User: The target is 4-oxalocrotonate tautomerase from the Rhizobium/Agrobacterium group, and the design is a 63-residue minibinder. How does it sit on the target?

Target sequence: MPTVRIVSNIAEPQKRREIARRLTVVFGRSGVKISHLLFVWQHVELSDVYPGPFSLVDRSLSIEGNFASVTIEVSQKRSKEWRRELLQKTREIFADGLSDEYIFLGLVAVDPDNFLNATSENSRRQEVY

Starting design: NKIDMEEVLKATDGLSEFDEVVIVGGAYAIAEGISLDQLEEHIKSLSPEAKAVYKEIVRRANQ

A model of the two together, with the target as the first chain:
Amino acid sequence: MPTVRIVSNIAEPQKRREIARRLTVVFGRSGVKISHLLFVWQHVELSDVYPGPFSLVDRSLSIEGNFASVTIEVSQKRSKEWRRELLQKTREIFADGLSDEYIFLGLVAVDPDNFLNATSENSRRQEVY
Amino acid sequence: NKIDMEEVLKATDGLSEFDEVVIVGGAYAIAEGISLDQLEEHIKSLSPEAKAVYKEIVRRANQ
């Protein structure tokens, strides 16, 4: 199940919704079941982000959406080409007219057998009373 | 719910990104019982072709 963690200064709820809705389509078209998607936003200020010894504020950069560090956890069973295409399309959504310098994408390939989903179905599979 | 999101994605193929995103979001909201209030103006802004696609999705969900 893909989990997407987004560390960003993007804080406006409407902007976060727009990005999540666009990503939902991208992941769905890539063959991910939309019901399995999870997007988690973590807010940081530009002053918290240090490309080297100077913060983004020190670089006089303050426009909305200037920073995003995005980590995508996907099944290791997904092909290398599938992963690359997903990363590329995800980047396009975050880079929407912004400098690539401040959009960082990473993919973590995980063994789905090492995952426990917090659903009733997974709770039954883990019946260890 | 009566909405197959994979069929929704197929039905939106070839529409603009805006139209596709709005239709997928609206269909998801209907399927999950989530209010459409956040999408109301976006739905009104759909192209005529996209409105027809969206209305058919809603019609099928109500059968």

Advisor: The binder's second helix lies against a helical patch of the target, with Val21 on target Arg21 and Arg22, Val24 on target Val25, and Tyr28 on target Ile34. Binder Asp13 and Glu20 form salt bridges with target Arg29, and binder Glu17 forms one with target Arg22. The first and third helices add further contacts. All structures here are models, and every binding outcome is predicted from them rather than measured.

User: What does Gly25Ile do in the binder's second helix?

Advisor: Computed binding goes up, and this variant becomes the current lead. Glycine makes no stable contact, whereas isoleucine rests against target Arg21 and Thr24, and binder Tyr28 also picks up target Ser35. The branched nonpolar side chain probably fills space that glycine leaves empty.

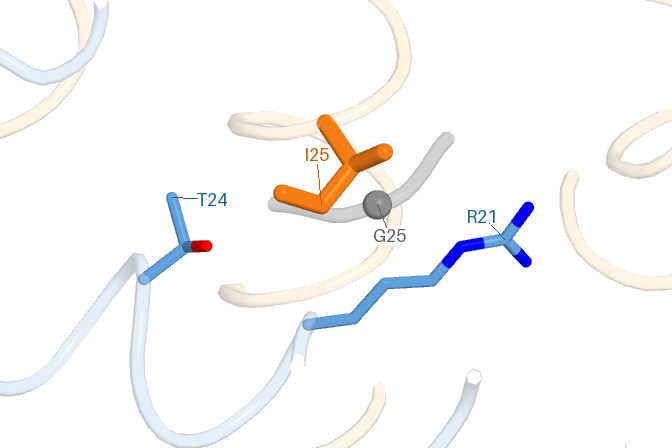
Gly25Ile is shown with the old residue in gray, the new one in orange, and target Arg21 and Thr24 in blue. In every panel, a dashed line is a polar contact in that particular model; the text goes by what most predictions agree on, which may be fewer bonds.

User: What about Val21Thr, one turn earlier?

Advisor: The calculation strongly disfavors it. In the current lead, valine nestles among target Arg21, Arg22 and Val25, but the threonine variant cannot be placed reliably. The two side chains are similar in size, so the likely cost is putting a hydroxyl where a methyl group meets nonpolar surface.

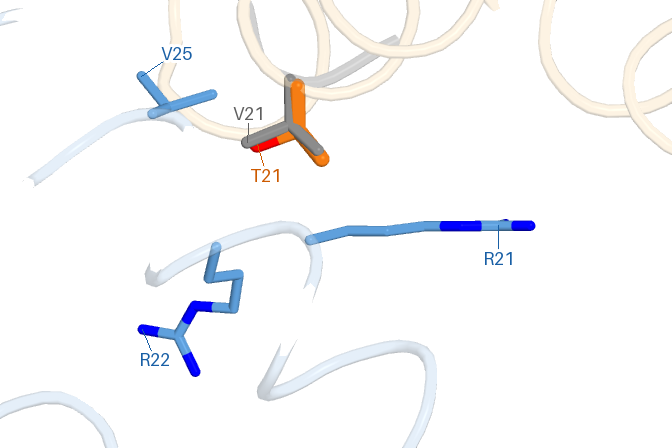
Val21Thr is laid onto the earlier design's pose beside target Arg21, Arg22 and Val25.

User: And Glu20His, next door?

Advisor: It is expected to hurt a great deal. Glutamate lies against target Val25 and Arg29 and pairs with the arginine's charge. With histidine, no dependable complex emerges, plausibly because a mostly neutral ring cannot replace that salt bridge.

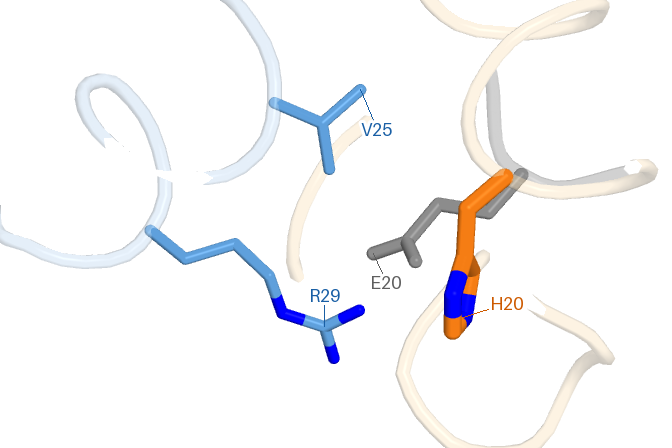
Glu20His appears with target Val25 and Arg29.

User: How does Ile25Asp fare?

Advisor: Computed binding goes down sharply. Isoleucine covers target Arg21 and Thr24, while aspartate leaves the binder's placement uncertain. Despite the nearby arginine, this position seems to suit nonpolar bulk, which neither aspartate nor glycine supplies.

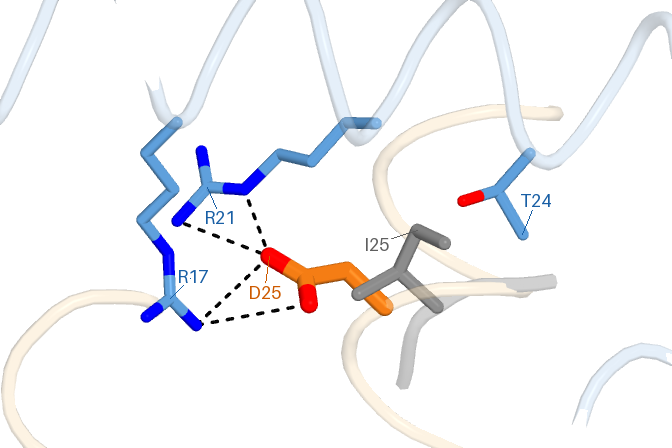
Ile25Asp is drawn with target Arg17, Arg21 and Thr24.

User: What happens with Val24Met, in the same helix?

Advisor: This substitution is heavily disfavored. Binder Val24 sits directly on target Val25, and the methionine variant has no convincing modeled arrangement. Both residues are hydrophobic, which suggests that the longer side chain does not fit the space.

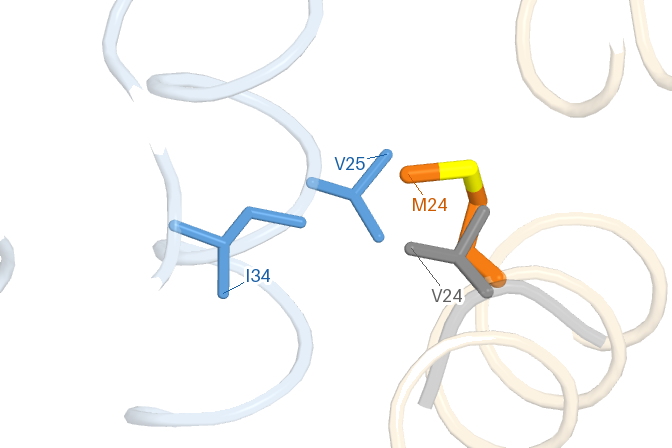
Val24Met is shown near target Val25 and Ile34.

User: What about Leu9Phe in the first helix?

Advisor: The calculation favors it, so it joins Gly25Ile in the current lead. Leucine contacts target Gly28, while phenylalanine spreads across target Val25, Gly28 and Arg29 and keeps the backbone hydrogen bond to Arg29. The target's glycine has no side chain, which probably leaves a shallow surface that a flat ring covers well.

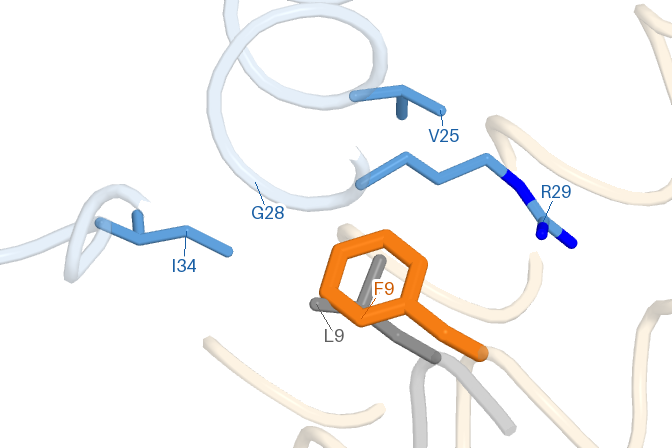
Leu9Phe appears with target Val25, Gly28, Arg29 and Ile34.

User: And Asp13Trp, in the loop after that helix?

Advisor: Computed binding drops steeply. Aspartate's salt bridge with target Arg29 gives way to tryptophan resting against the same residue. The lost negative charge, the added bulk, or both could be responsible.

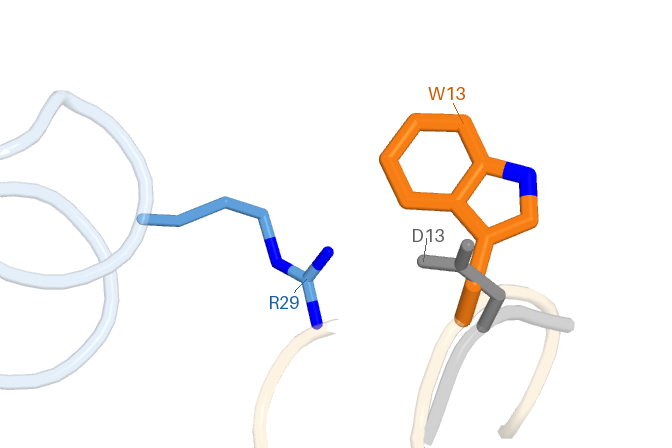
Asp13Trp is drawn beside target Arg29.

User: How does Asp13Glu compare with the current lead?

Advisor: Predicted binding is about the same, so aspartate stays. Glutamate only grazes target Arg29 instead of forming the salt bridge. That exact pairing therefore looks dispensable, at least while an acidic side chain remains nearby.

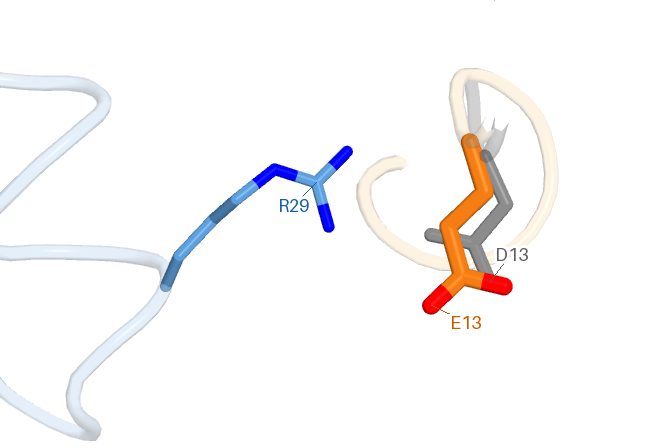
Asp13Glu is shown with target Arg29.

User: What does Tyr28Trp do in the second helix?

Advisor: The calculation has no clear preference, and tyrosine stays. Either ring lies on target Ile34 and Ser35, so the larger one reaches no new partner. Binder Phe9 also loses its contact with target Val25, without an evident net cost.

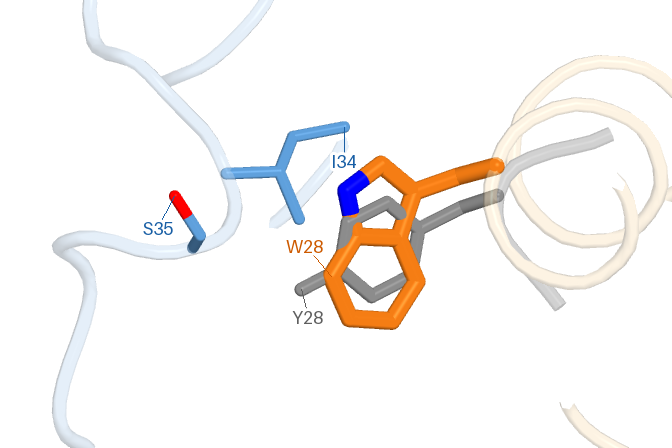
Tyr28Trp appears with target Ile34 and Ser35.

User: And Glu32Met, farther along that helix?

Advisor: Computed binding holds steady, and the substitution is not kept. Neither side chain engages the target consistently, so swapping charge for a nonpolar group probably matters little here.

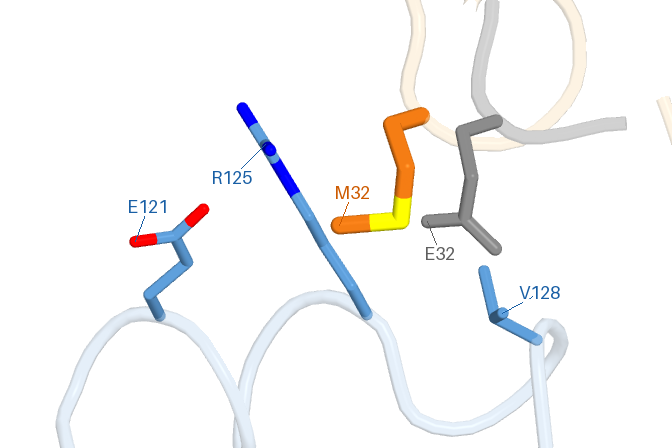
Glu32Met is drawn with target Glu121, Arg125 and Val128.

User: What about Glu20Trp?

Advisor: It is expected to hurt badly. Glutamate offers contact with target Val25 and a salt bridge to target Arg29, while tryptophan yields no trustworthy pose. Together with the histidine variant, this suggests that the position needs a slim, negatively charged side chain.

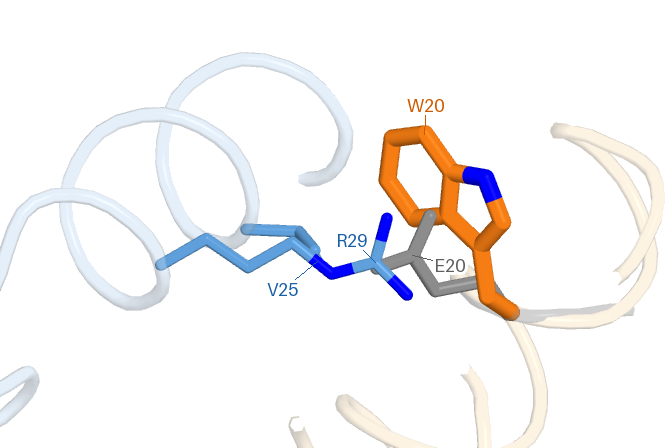
Glu20Trp is shown beside target Val25 and Arg29.

User: How does His42Asp fare in the third helix?

Advisor: It is expected to help, and the current lead now carries it with Gly25Ile and Leu9Phe. Histidine has no lasting target contact, and aspartate only brushes target Arg21. So light a touch hardly explains the gain, though a negative charge may complement this arginine-rich surface from a distance.

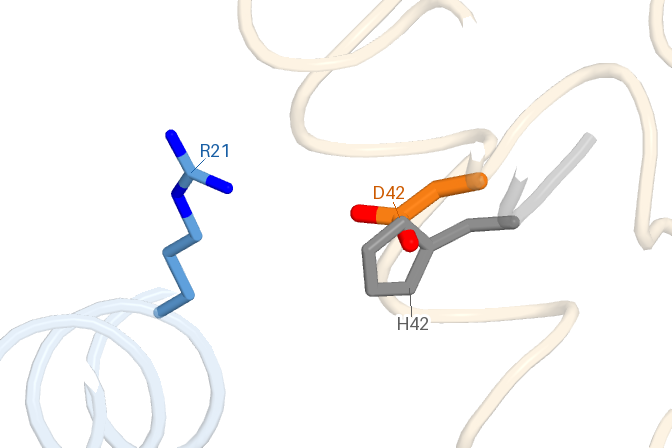
His42Asp appears with target Arg21.

User: What does Asp13Glu do in this background?

Advisor: Computed binding is again essentially unchanged, and aspartate remains. The salt bridge to target Arg29 once more dwindles to a glancing contact, and retaining the charge may be enough to compensate.

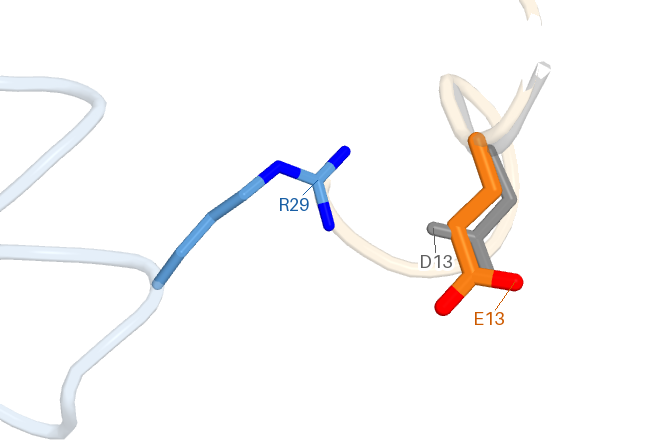
Asp13Glu is drawn next to target Arg29.

User: And Thr12Trp in the first helix?

Advisor: The calculation disfavors it by a wide margin. Threonine hydrogen-bonds to target Arg29, which tryptophan scarcely contacts. Binder Phe9 gains contact with target Ile34, and binder Asp42 gains a salt bridge with target Arg21, but these apparently cannot make up for replacing a small polar partner with a bulky ring.

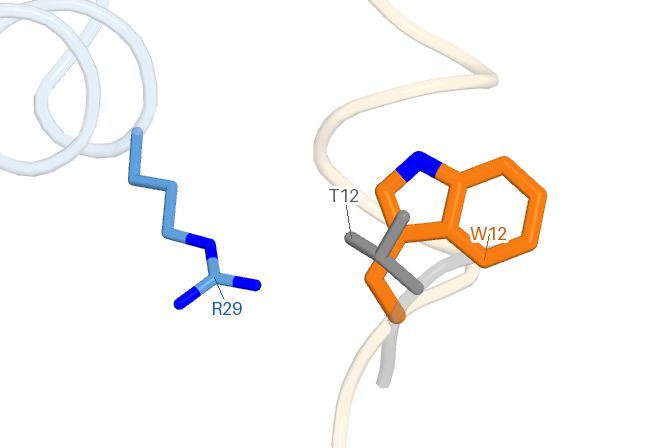
Thr12Trp is shown with target Arg29.

User: What about Leu39Glu in the third helix?

Advisor: Predicted binding stays level, so leucine is retained. Leucine just skims target Arg21, whereas glutamate forms salt bridges with target Arg17 and Arg21. Binder Asp42 also pairs with target Arg21, while binder Gln38 loses its hydrogen bond to that residue and settles against target Arg17. The lost bond and the cost of pulling charges from water may cancel the new attractions.

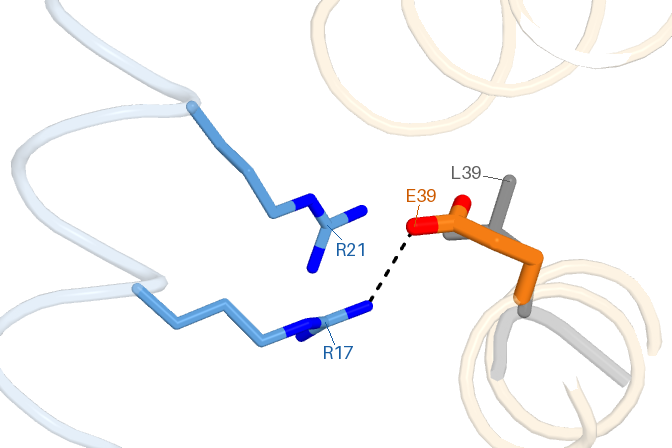
Leu39Glu appears with target Arg17 and Arg21.

User: How does Tyr28Asn fare?

Advisor: It is expected neither to help nor to hurt, and tyrosine stays. The ring's contacts with target Ile34 and Ser35 shrink to a faint touch on Ile34. Since tryptophan is also neutral here, this packing seems to contribute little.

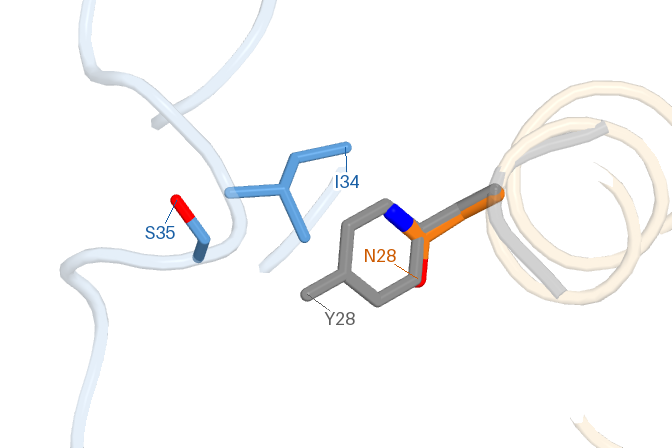
Tyr28Asn is drawn with target Ile34 and Ser35.

User: And Phe9Asn?

Advisor: Computed binding goes down, so phenylalanine is kept. Asparagine preserves the backbone hydrogen bond and contact with target Arg29 but gives up target Val25 and Gly28. As with leucine, the comparison suggests that the ring's broad nonpolar coverage is what counts.

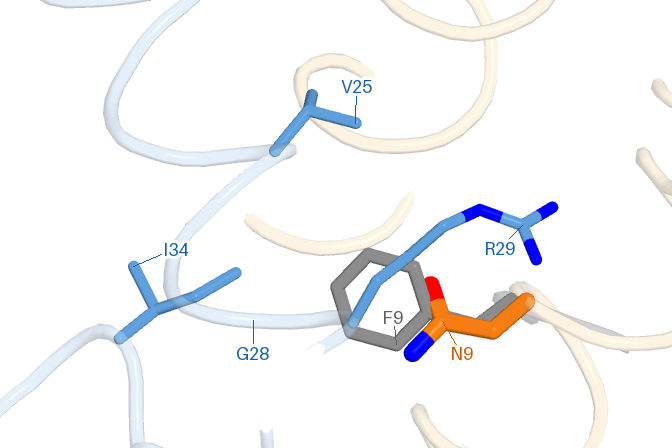
Phe9Asn is shown with target Val25, Gly28, Arg29 and Ile34.

User: What does Ser35Asn do in the loop after the binder's second helix?

Advisor: The calculation is indifferent, and serine stays. Both residues are small and polar, and neither makes a persistent contact with the target.

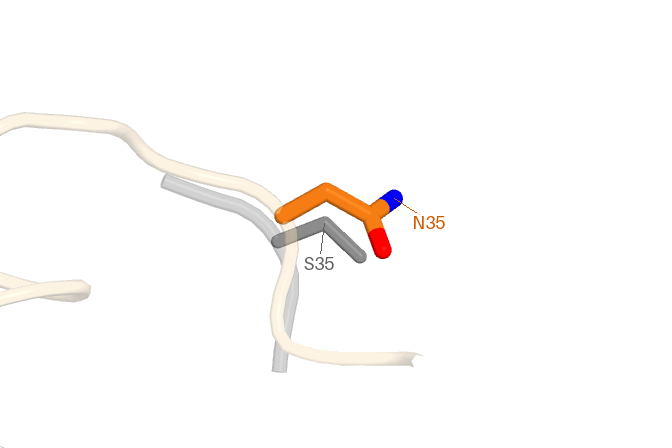
Binder Ser35Asn appears with no target residue close enough to draw.

User: What about Glu49Lys in the fourth helix?

Advisor: Computed binding hardly moves, and the current lead stands. Neither side chain holds a contact with the target, so the charge reversal is probably too remote to matter.

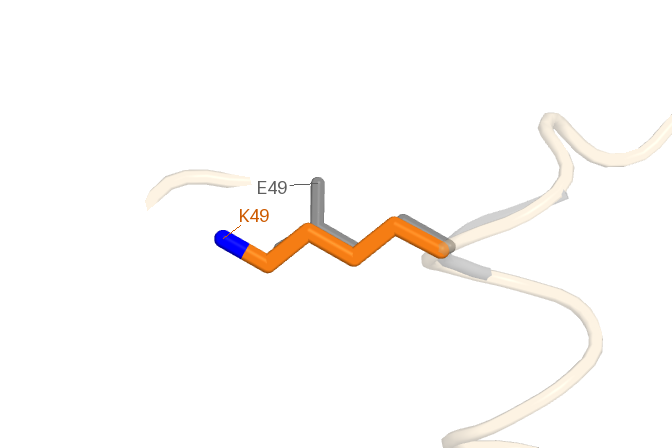
Glu49Lys is shown with no target residue near enough to include.

User: Which design comes out best overall?

Advisor: It is the variant carrying Leu9Phe, Gly25Ile and His42Asp. Its predicted binding is far better than the starting design's, and its interface is modeled with confidence.

Final design: NKIDMEEVFKATDGLSEFDEVVIVIGAYAIAEGISLDQLEEDIKSLSPEAKAVYKEIVRRANQ

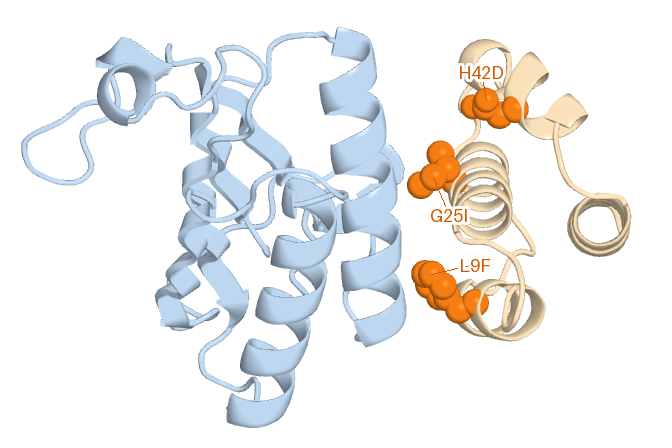
The whole final complex shows the target in pale blue, the binder in pale orange, and side chains that differ from the start as orange spheres.

User: What does this target want from a binder?

Advisor: The predictions favor a closely fitted nonpolar center bordered by partners for the target's arginines. Binder Val21, Val24 and Ile25 supply branched hydrophobic side chains over target Arg21, Arg22, Thr24 and Val25, and an aromatic ring at binder position 9 extends the coverage across target Gly28. Target Arg29 is best served by binder Glu20, a small hydrogen-bonding residue at position 12, and either acid at position 13. Aspartate is also favored at binder position 42. Binder Glu17 pairs with target Arg22 and binder Gln38 hydrogen-bonds to target Arg21, though no substitution tests either.

The predictions argue against polar residues at binder positions 9, 21 and 25, a longer side chain at 24, and bulky rings at 12, 13 and 20. Binder positions 28, 32, 35, 39 and 49 tolerate the substitutions tried, and extra salt bridges alone do not guarantee better computed binding.